# Fitting a minibinder to PTS fructose transporter subunit IIA

Our story began with a methionine on one of the target's helices, a greasy side chain with leucines and acidic residues for company. The target was PTS fructose transporter subunit IIA from Enterobacterales, and its partner was a helical minibinder of 73 residues. All structures, and all verdicts on whether a mutation helped, hurt or preserved binding, were computed rather than measured.

The target: MTSILLISHEGYASGTKKAVELILGEQDNVDYHELTGEKGIEIFKDELNIKINQLIKDKNNLIIVSDLKNGTPYNCALSIIASNDLWDYTHLFTGMNLNLILEIIMADEEVLKEESQKQILLTAKEGLFQMNKKTWDKQCSEQEE

The starting binder: SNRKLSRNEFSTRLRMEMRAFRQKIKALKPEHGKEVRRRGMALLKFYFKIAGDRVLGVERFREELNAILREYQ

This is the structural model for those sequences.
């Protein structure tokens, strides 16, 4: 079973899990770990290290998704993976949003394949869009034909 | 329209069908909800991976979800 661990600044990973579950229902293989003002970085990293090792126990694969590239959660996860040589069991994504997490979950075990990971990122990015009057007017004109 | 669904549009429609399915599960006896949800999730993952006509895929997914619901009425 592949586990998914969402890591973020306080509120983001937990909120994203709630939104995912509103759409798909309970996801027992999705957990989160958040940096809070009370715990600080050292405690966050120590707890993250324990959680990562627990989730990869028995050579299980782990997908980790962080909120911001080069943010504290990301750097902690990267440090843990590199320091303990966990590359064979962990797959680190960043740039968390609802689109990305939904694609990862729906891909299921295909998420472990490099080519699938590239496609997941491309598809999630497609969900970033800006609507304006010009685009709206063009779409309405084309539908009327 | 005649245009084919992009990958993102396909994923979104499958997820919308799953959300609608989850709302219908609320009308079932509570003891069935977990199993019905598990079956629906398995179908979602199956249709997510299938190549081919994406509009037809969404329609078939919806039909199979409804068939599951009918088993538990």
């Amino acid at each position: 079973m592949t586990s998914i661990l969402l890591i973020s600044h306080e509120g983001y990973a937990s909120g994203t899990k709630k939104a995912v579950e509103l759409i798909l229902g309970e996801q027992d293989n999705v957990d989160y770990h958040e940096l809070t003002g009370e715990k600080g970085i050292e405690i966050f990293k120590d707890e993250l290290n324990i959680k990562i090792n627990q989730l990869i126990k028995d050579k299980n694969n782990l997908i980790i998704v962080s909120d911001l590239k080069n943010g504290t959660p990301y750097n902690c996860a990267l440090s843990i993976i590199a320091s303990n040589d966990l590359w064979d069991y962990t797959h680190l994504f960043t740039g968390m949003n609802l689109n990305l997490i939904l694609e990862i979950i729906m891909a299921d075990e295909e998420v472990l394949k490099e080519e699938s990971q590239k496609q997941i990122l491309l598809t999630a990015k497609e969900g970033l869009f800006q609507m304006n009057k010009k685009t709206w007017d063009k779409q309405c004109s084309e539908q009327e034909e | 329209s005649n245009r084919k669904l992009s990958r993102n549009e396909f994923s979104t429609r499958l997820r919308m069908e799953m959300r609608a399915f989850r709302q219908k599960i609320k009308a079932l006896k509570p003891e069935h909800g977990k199993e019905v949800r598990r079956r629906g999730m398995a179908l979602l993952k199956f249709y997510f991976k299938i190549a081919g006509d994406r509009v037809l895929g969404v329609e078939r997914f919806r039909e199979e979800l409804n068939a599951i619901l009918r088993e538990y009425q």

That methionine was the target's Met106, and the binder surrounded it with Leu14 and Arg15 from helix 1 and Leu44 and Phe48 from helix 2. The binder's Met18, Arg22 and Met41 gathered around the target's Leu24. Alongside these hydrophobic spots, the target offered the acidic groups of Glu103, Asp108 and Glu126. This starting design served as our first lead.

## 1. Leu14→Phe

We began in helix 1 with Leu14→Phe, and the current lead was predicted to remain the better binder. Leucine had rested against the target's Met106, whereas the mutant could not be placed reliably on the target. Perhaps the rigid ring needed more room than was available.

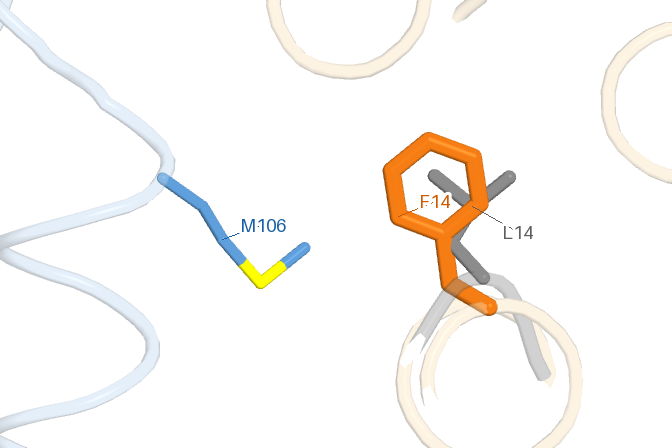
Leu14→Phe laid onto the earlier design's pose, with the old side chain gray, the new one orange and the target's Met106 blue. These views use one predicted model apiece and draw its polar contacts as dashes; some don't hold up in repeat predictions, and the text doesn't count them.

## 2. Met18→Tyr

With Met18→Tyr, the binder ranked alongside the current lead in predicted binding. Tyrosine covered the target's Leu24 from helix 1, as methionine had. Other contacts shifted: the binder's Arg7 gained a salt bridge to the target's Glu103, for instance, while its Asn8 let go of the target's Glu126. Gains and losses may have cancelled, and methionine stayed.

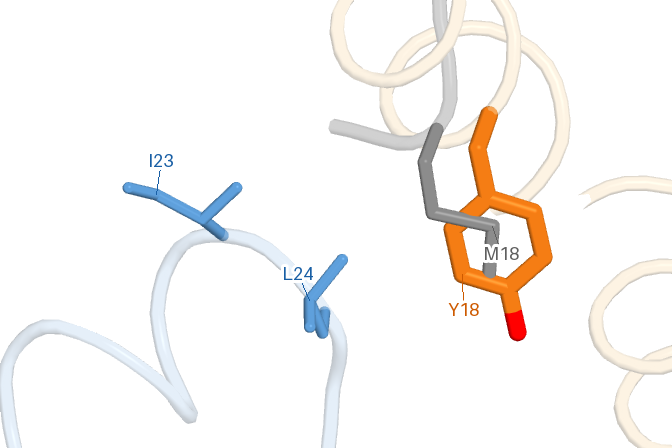
Met18→Tyr beside the target's Ile23 and Leu24.

## 3. Phe48→Met

Swapping in Phe48→Met left a weaker binder, by prediction. The ring on helix 2 had lain across the target's Glu103, Met106 and Ala107, and without it no dependable arrangement emerged. A flexible chain was probably a poor substitute for that broad, flat surface.

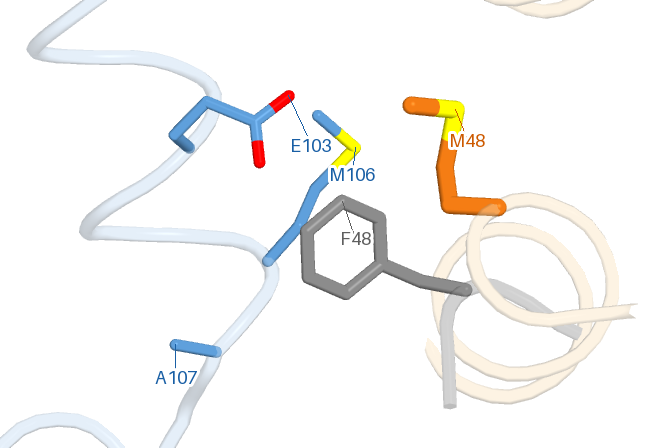
Phe48→Met with the target's Glu103, Met106 and Ala107.

## 4. Lys45→Met

In terms of modelled binding, Lys45→Met made the binder inferior to the current lead. This helix 2 lysine had formed a salt bridge with Asp108 in a target loop. Methionine offered similar reach without the charge, which may explain why the mutant's position on the target became uncertain.

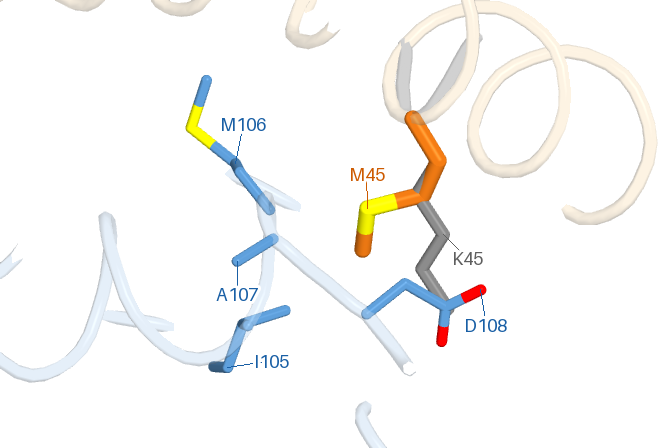
Lys45→Met laid onto the earlier design's pose, near the target's Ile105 through Asp108.

## 5. Phe48→Tyr

Taken on its own, Phe48→Tyr appeared to favor binding in the predictions. The ring still lay over the target's Glu103, Met106 and Ala107, and tyrosine added a hydrogen bond to Glu103. Elsewhere, the binder's Arg15 gained a hydrogen bond to the target's Asn99, while its Lys49 lost a salt bridge to the target's Asp108. Set beside the methionine result, this suggested that the ring supplied the fit and the hydroxyl added a polar anchor. The mutant became the current lead.

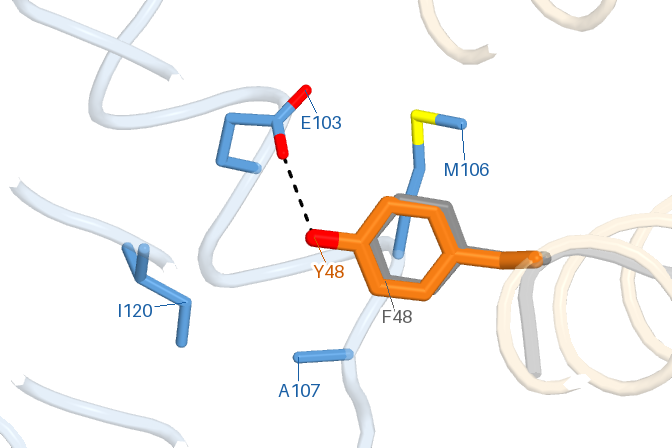
Phe48→Tyr among the target's Glu103, Met106, Ala107 and Ile120.

## 6. Arg19→Phe

Back in helix 1, Arg19→Phe strengthened computed binding. Arginine had leaned on the target's Leu22 and hydrogen-bonded to its backbone. Phenylalanine gave up that bond but reached both Leu22 and Ile23, and these hydrophobic neighbors plausibly suited a ring better than a charge. The mutation was carried forward.

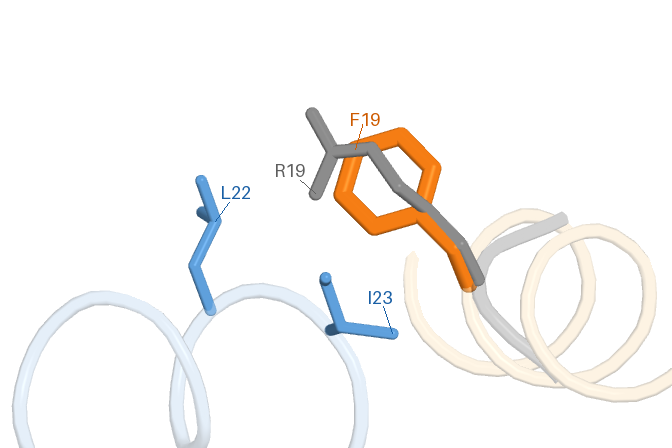
Arg19→Phe beside the target's Leu22 and Ile23.

## 7. Met18→Glu

Against Met18→Glu, the current lead was expected to be the better binder. Methionine's packing on the target's Leu24 disappeared, and glutamate only grazed the neighboring Ile23. Among other shifts, the binder's Arg15 lost its hydrogen bonding to the target's Asn99. A carboxylate is costly to pull out of water, and this greasy patch probably offered little in return.

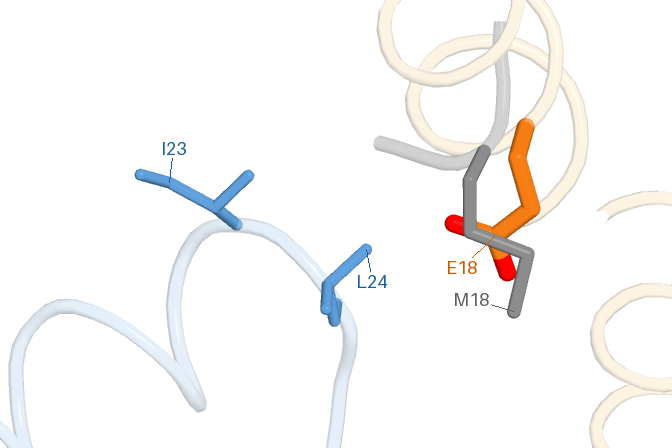
Met18→Glu with the target's Ile23 and Leu24.

## 8. Asn8→Phe

With Asn8→Phe, the binder ranked far below the current lead in predicted binding. Early in helix 1, asparagine had hydrogen-bonded to the target's Asn99 and, through its own backbone, to the target's Glu126. The mutant yielded no trustworthy complex, so we could only infer that a large nonpolar ring fitted this polar corner badly.

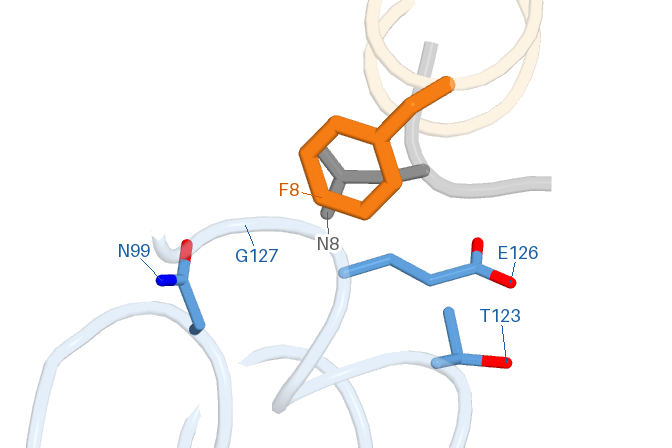
Asn8→Phe among the target's Asn99, Thr123, Glu126 and Gly127.

## 9. Leu44→Trp

Introducing Leu44→Trp left a much weaker binder in the calculations. Leucine had met the target's Met106 from helix 2, but with tryptophan the binder found no convincing seat. The bulky indole may have wedged the surfaces apart.

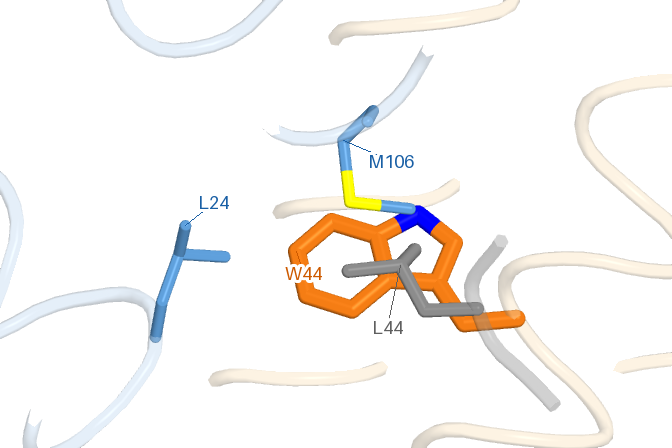
Leu44→Trp near the target's Leu24 and Met106.

## 10. Arg37→Gln

For predicted binding, Arg37→Gln made the binder superior to the current lead. The helix 2 arginine had held no lasting contact with the target, and glutamine merely brushed the target's Leu24, Gly25 and Glu26. Such faint contacts did not explain the gain, but the mutant took over as the current lead.

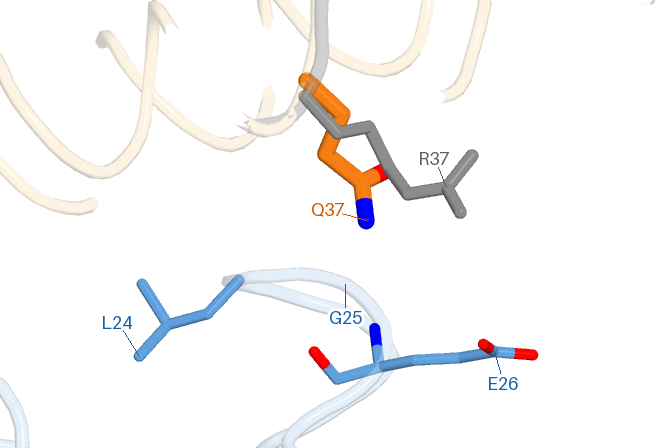
Arg37→Gln by the target's Leu24, Gly25 and Glu26.

## 11. Leu44→Ile

By itself, Leu44→Ile appeared neutral for modelled binding. Isoleucine kept the contact with the target's Met106, although the binder's Phe19 lost its packing on the target's Ile23. A hydrophobic side chain of the same size seemed sufficient, whatever its branching. Leucine stayed.

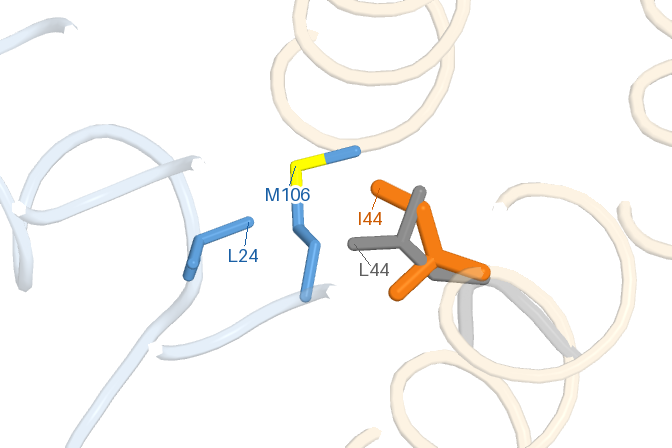
Leu44→Ile with the target's Leu24 and Met106.

## 12. Arg22→His

Arg22→His left computed binding essentially unchanged. From helix 1, histidine preserved the hydrogen bond to the backbone of the target's Leu22 and the contact with its Gly25, but no longer lay against its Leu24. The binder's Gln37 picked up hydrogen bonds to the target's backbone at Leu24 and Glu26, possibly compensating. The current lead kept its arginine.

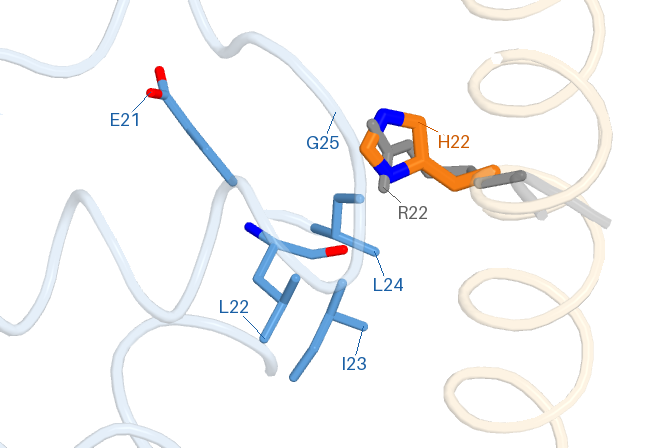
Arg22→His along the target's Glu21 through Gly25.

## 13. Glu64→Arg

With Glu64→Arg in place, the current lead was matched as a binder, according to the prediction. Neither side chain engaged the target consistently from helix 3, which was presumably why even a charge reversal passed unnoticed. The mutation was not retained.

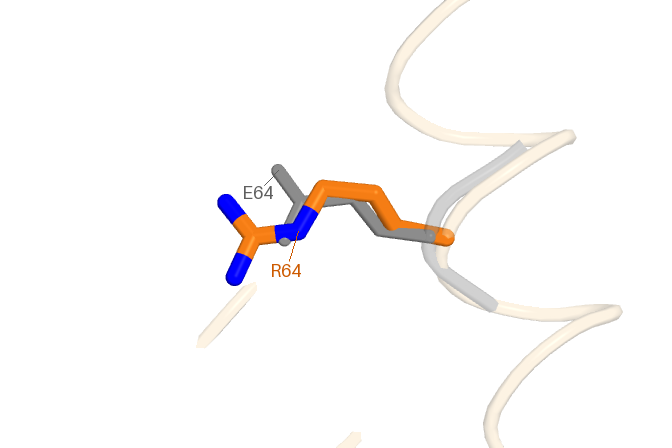
Glu64→Arg, with no target residue close enough to draw.

## 14. Asn8→Ser

Carrying Asn8→Ser, the binder ranked level with the current lead in expected binding. Serine dropped the hydrogen bond to the target's Asn99 but kept the packing and backbone hydrogen bond to the target's Glu126. Given how phenylalanine had fared, being small and polar seemed to matter more than reaching Asn99. Asparagine remained.

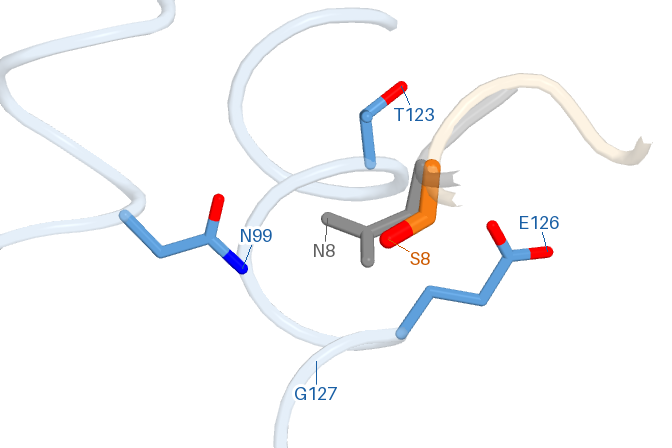
Asn8→Ser among the target's Asn99, Thr123, Glu126 and Gly127.

## 15. Arg15→Ala

Swapping in Arg15→Ala produced a stronger predicted binder. Consider what this helix 1 arginine had been doing on the target: it formed a salt bridge with Glu103, hydrogen-bonded to Asn99 and pressed against Leu102 and Met106. Alanine only skimmed the target's Ile23 and Leu102. Meanwhile, the binder's Met16 settled onto the target's Ile23, and its Leu14 came away from the target's Met106.

How could giving up so much help? The contacts did not settle it, though confining a long, charged side chain may have cost more than its bonds repaid. This mutant became the current lead.

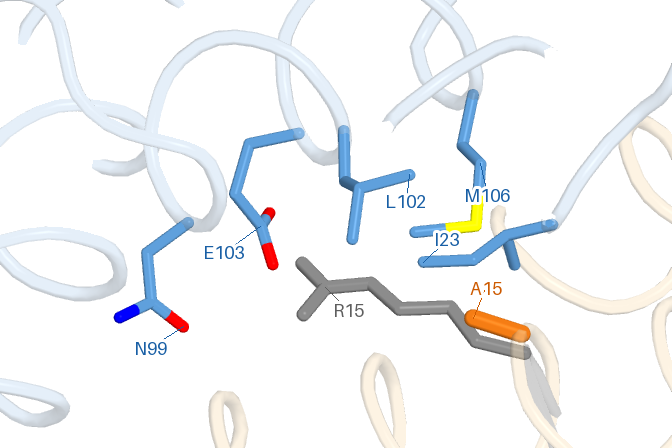
Arg15→Ala with the target's Ile23, Asn99, Leu102, Glu103 and Met106.

## 16. Leu44→Ser

In computed binding, Leu44→Ser made the binder inferior to the current lead. Serine still touched the target's Met106, and the binder's Lys45 now did too. A small polar group probably covered that methionine less well than leucine, so keeping the contact did not mean keeping its value.

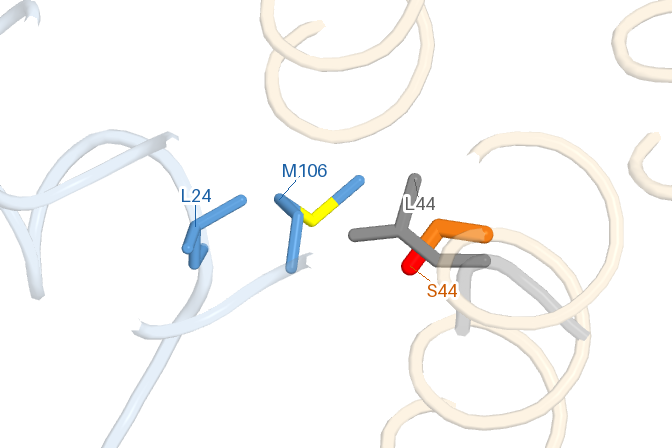
Leu44→Ser near the target's Leu24 and Met106.

## 17. Met18→Phe

Taken alone, Met18→Phe appeared binding-neutral in the predictions. The ring took over methionine's contact with the target's Leu24, while the binder's Asn8 lost its hydrogen bond to the target's Asn99. Together with tyrosine and glutamate, this pointed to a need for hydrophobic surface, with some freedom of shape. Methionine stayed.

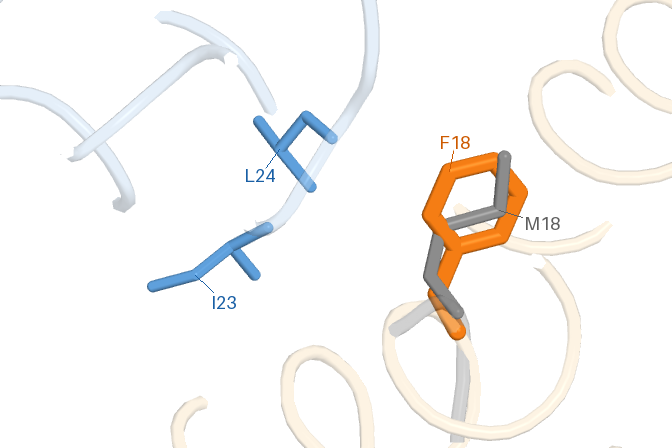
Met18→Phe beside the target's Ile23 and Leu24.

## What the target asked of a binder

The best design overall carried Arg15→Ala, Arg19→Phe, Arg37→Gln and Phe48→Tyr. It ranked far above the start in predicted binding, and its interface was modelled with confidence.

Its sequence: SNRKLSRNEFSTRLAMEMFAFRQKIKALKPEHGKEVQRRGMALLKFYYKIAGDRVLGVERFREELNAILREYQ

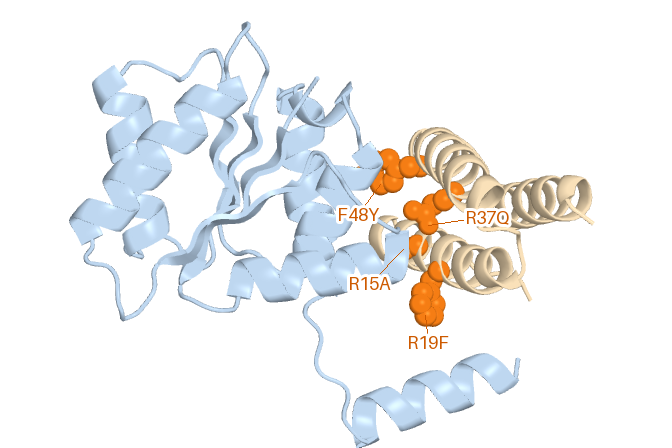
The final complex, with the target pale blue, the binder pale orange and side chains that differ from the start as orange spheres.

So what did the predictions favor? First, they favored well-sized hydrophobic cover for the target's Met106. That meant leucine or isoleucine at binder position 44 and an aromatic ring at 48, preferably tyrosine, which also hydrogen-bonded to the target's Glu103. For the target's stretch from Leu22 to Leu24, they favored phenylalanine at binder position 19 and methionine or an aromatic at 18, with the binder's Met16 and Met41 adding packing.

Around that core, the predictions favored polar binder residues: asparagine or serine at 8, arginine or histidine at 22 to hold the target's backbone, and lysine at 45 facing the target's Asp108. They also preferred alanine at 15 and glutamine at 37 to arginine, for less certain reasons, so this site's acidic groups did not make positive charge welcome everywhere.

Finally, the predictions argued against bulky rings at binder positions 8, 14 and 44, a small polar residue at 44, a negative charge at 18, and giving up either the charge at 45 or the ring at 48.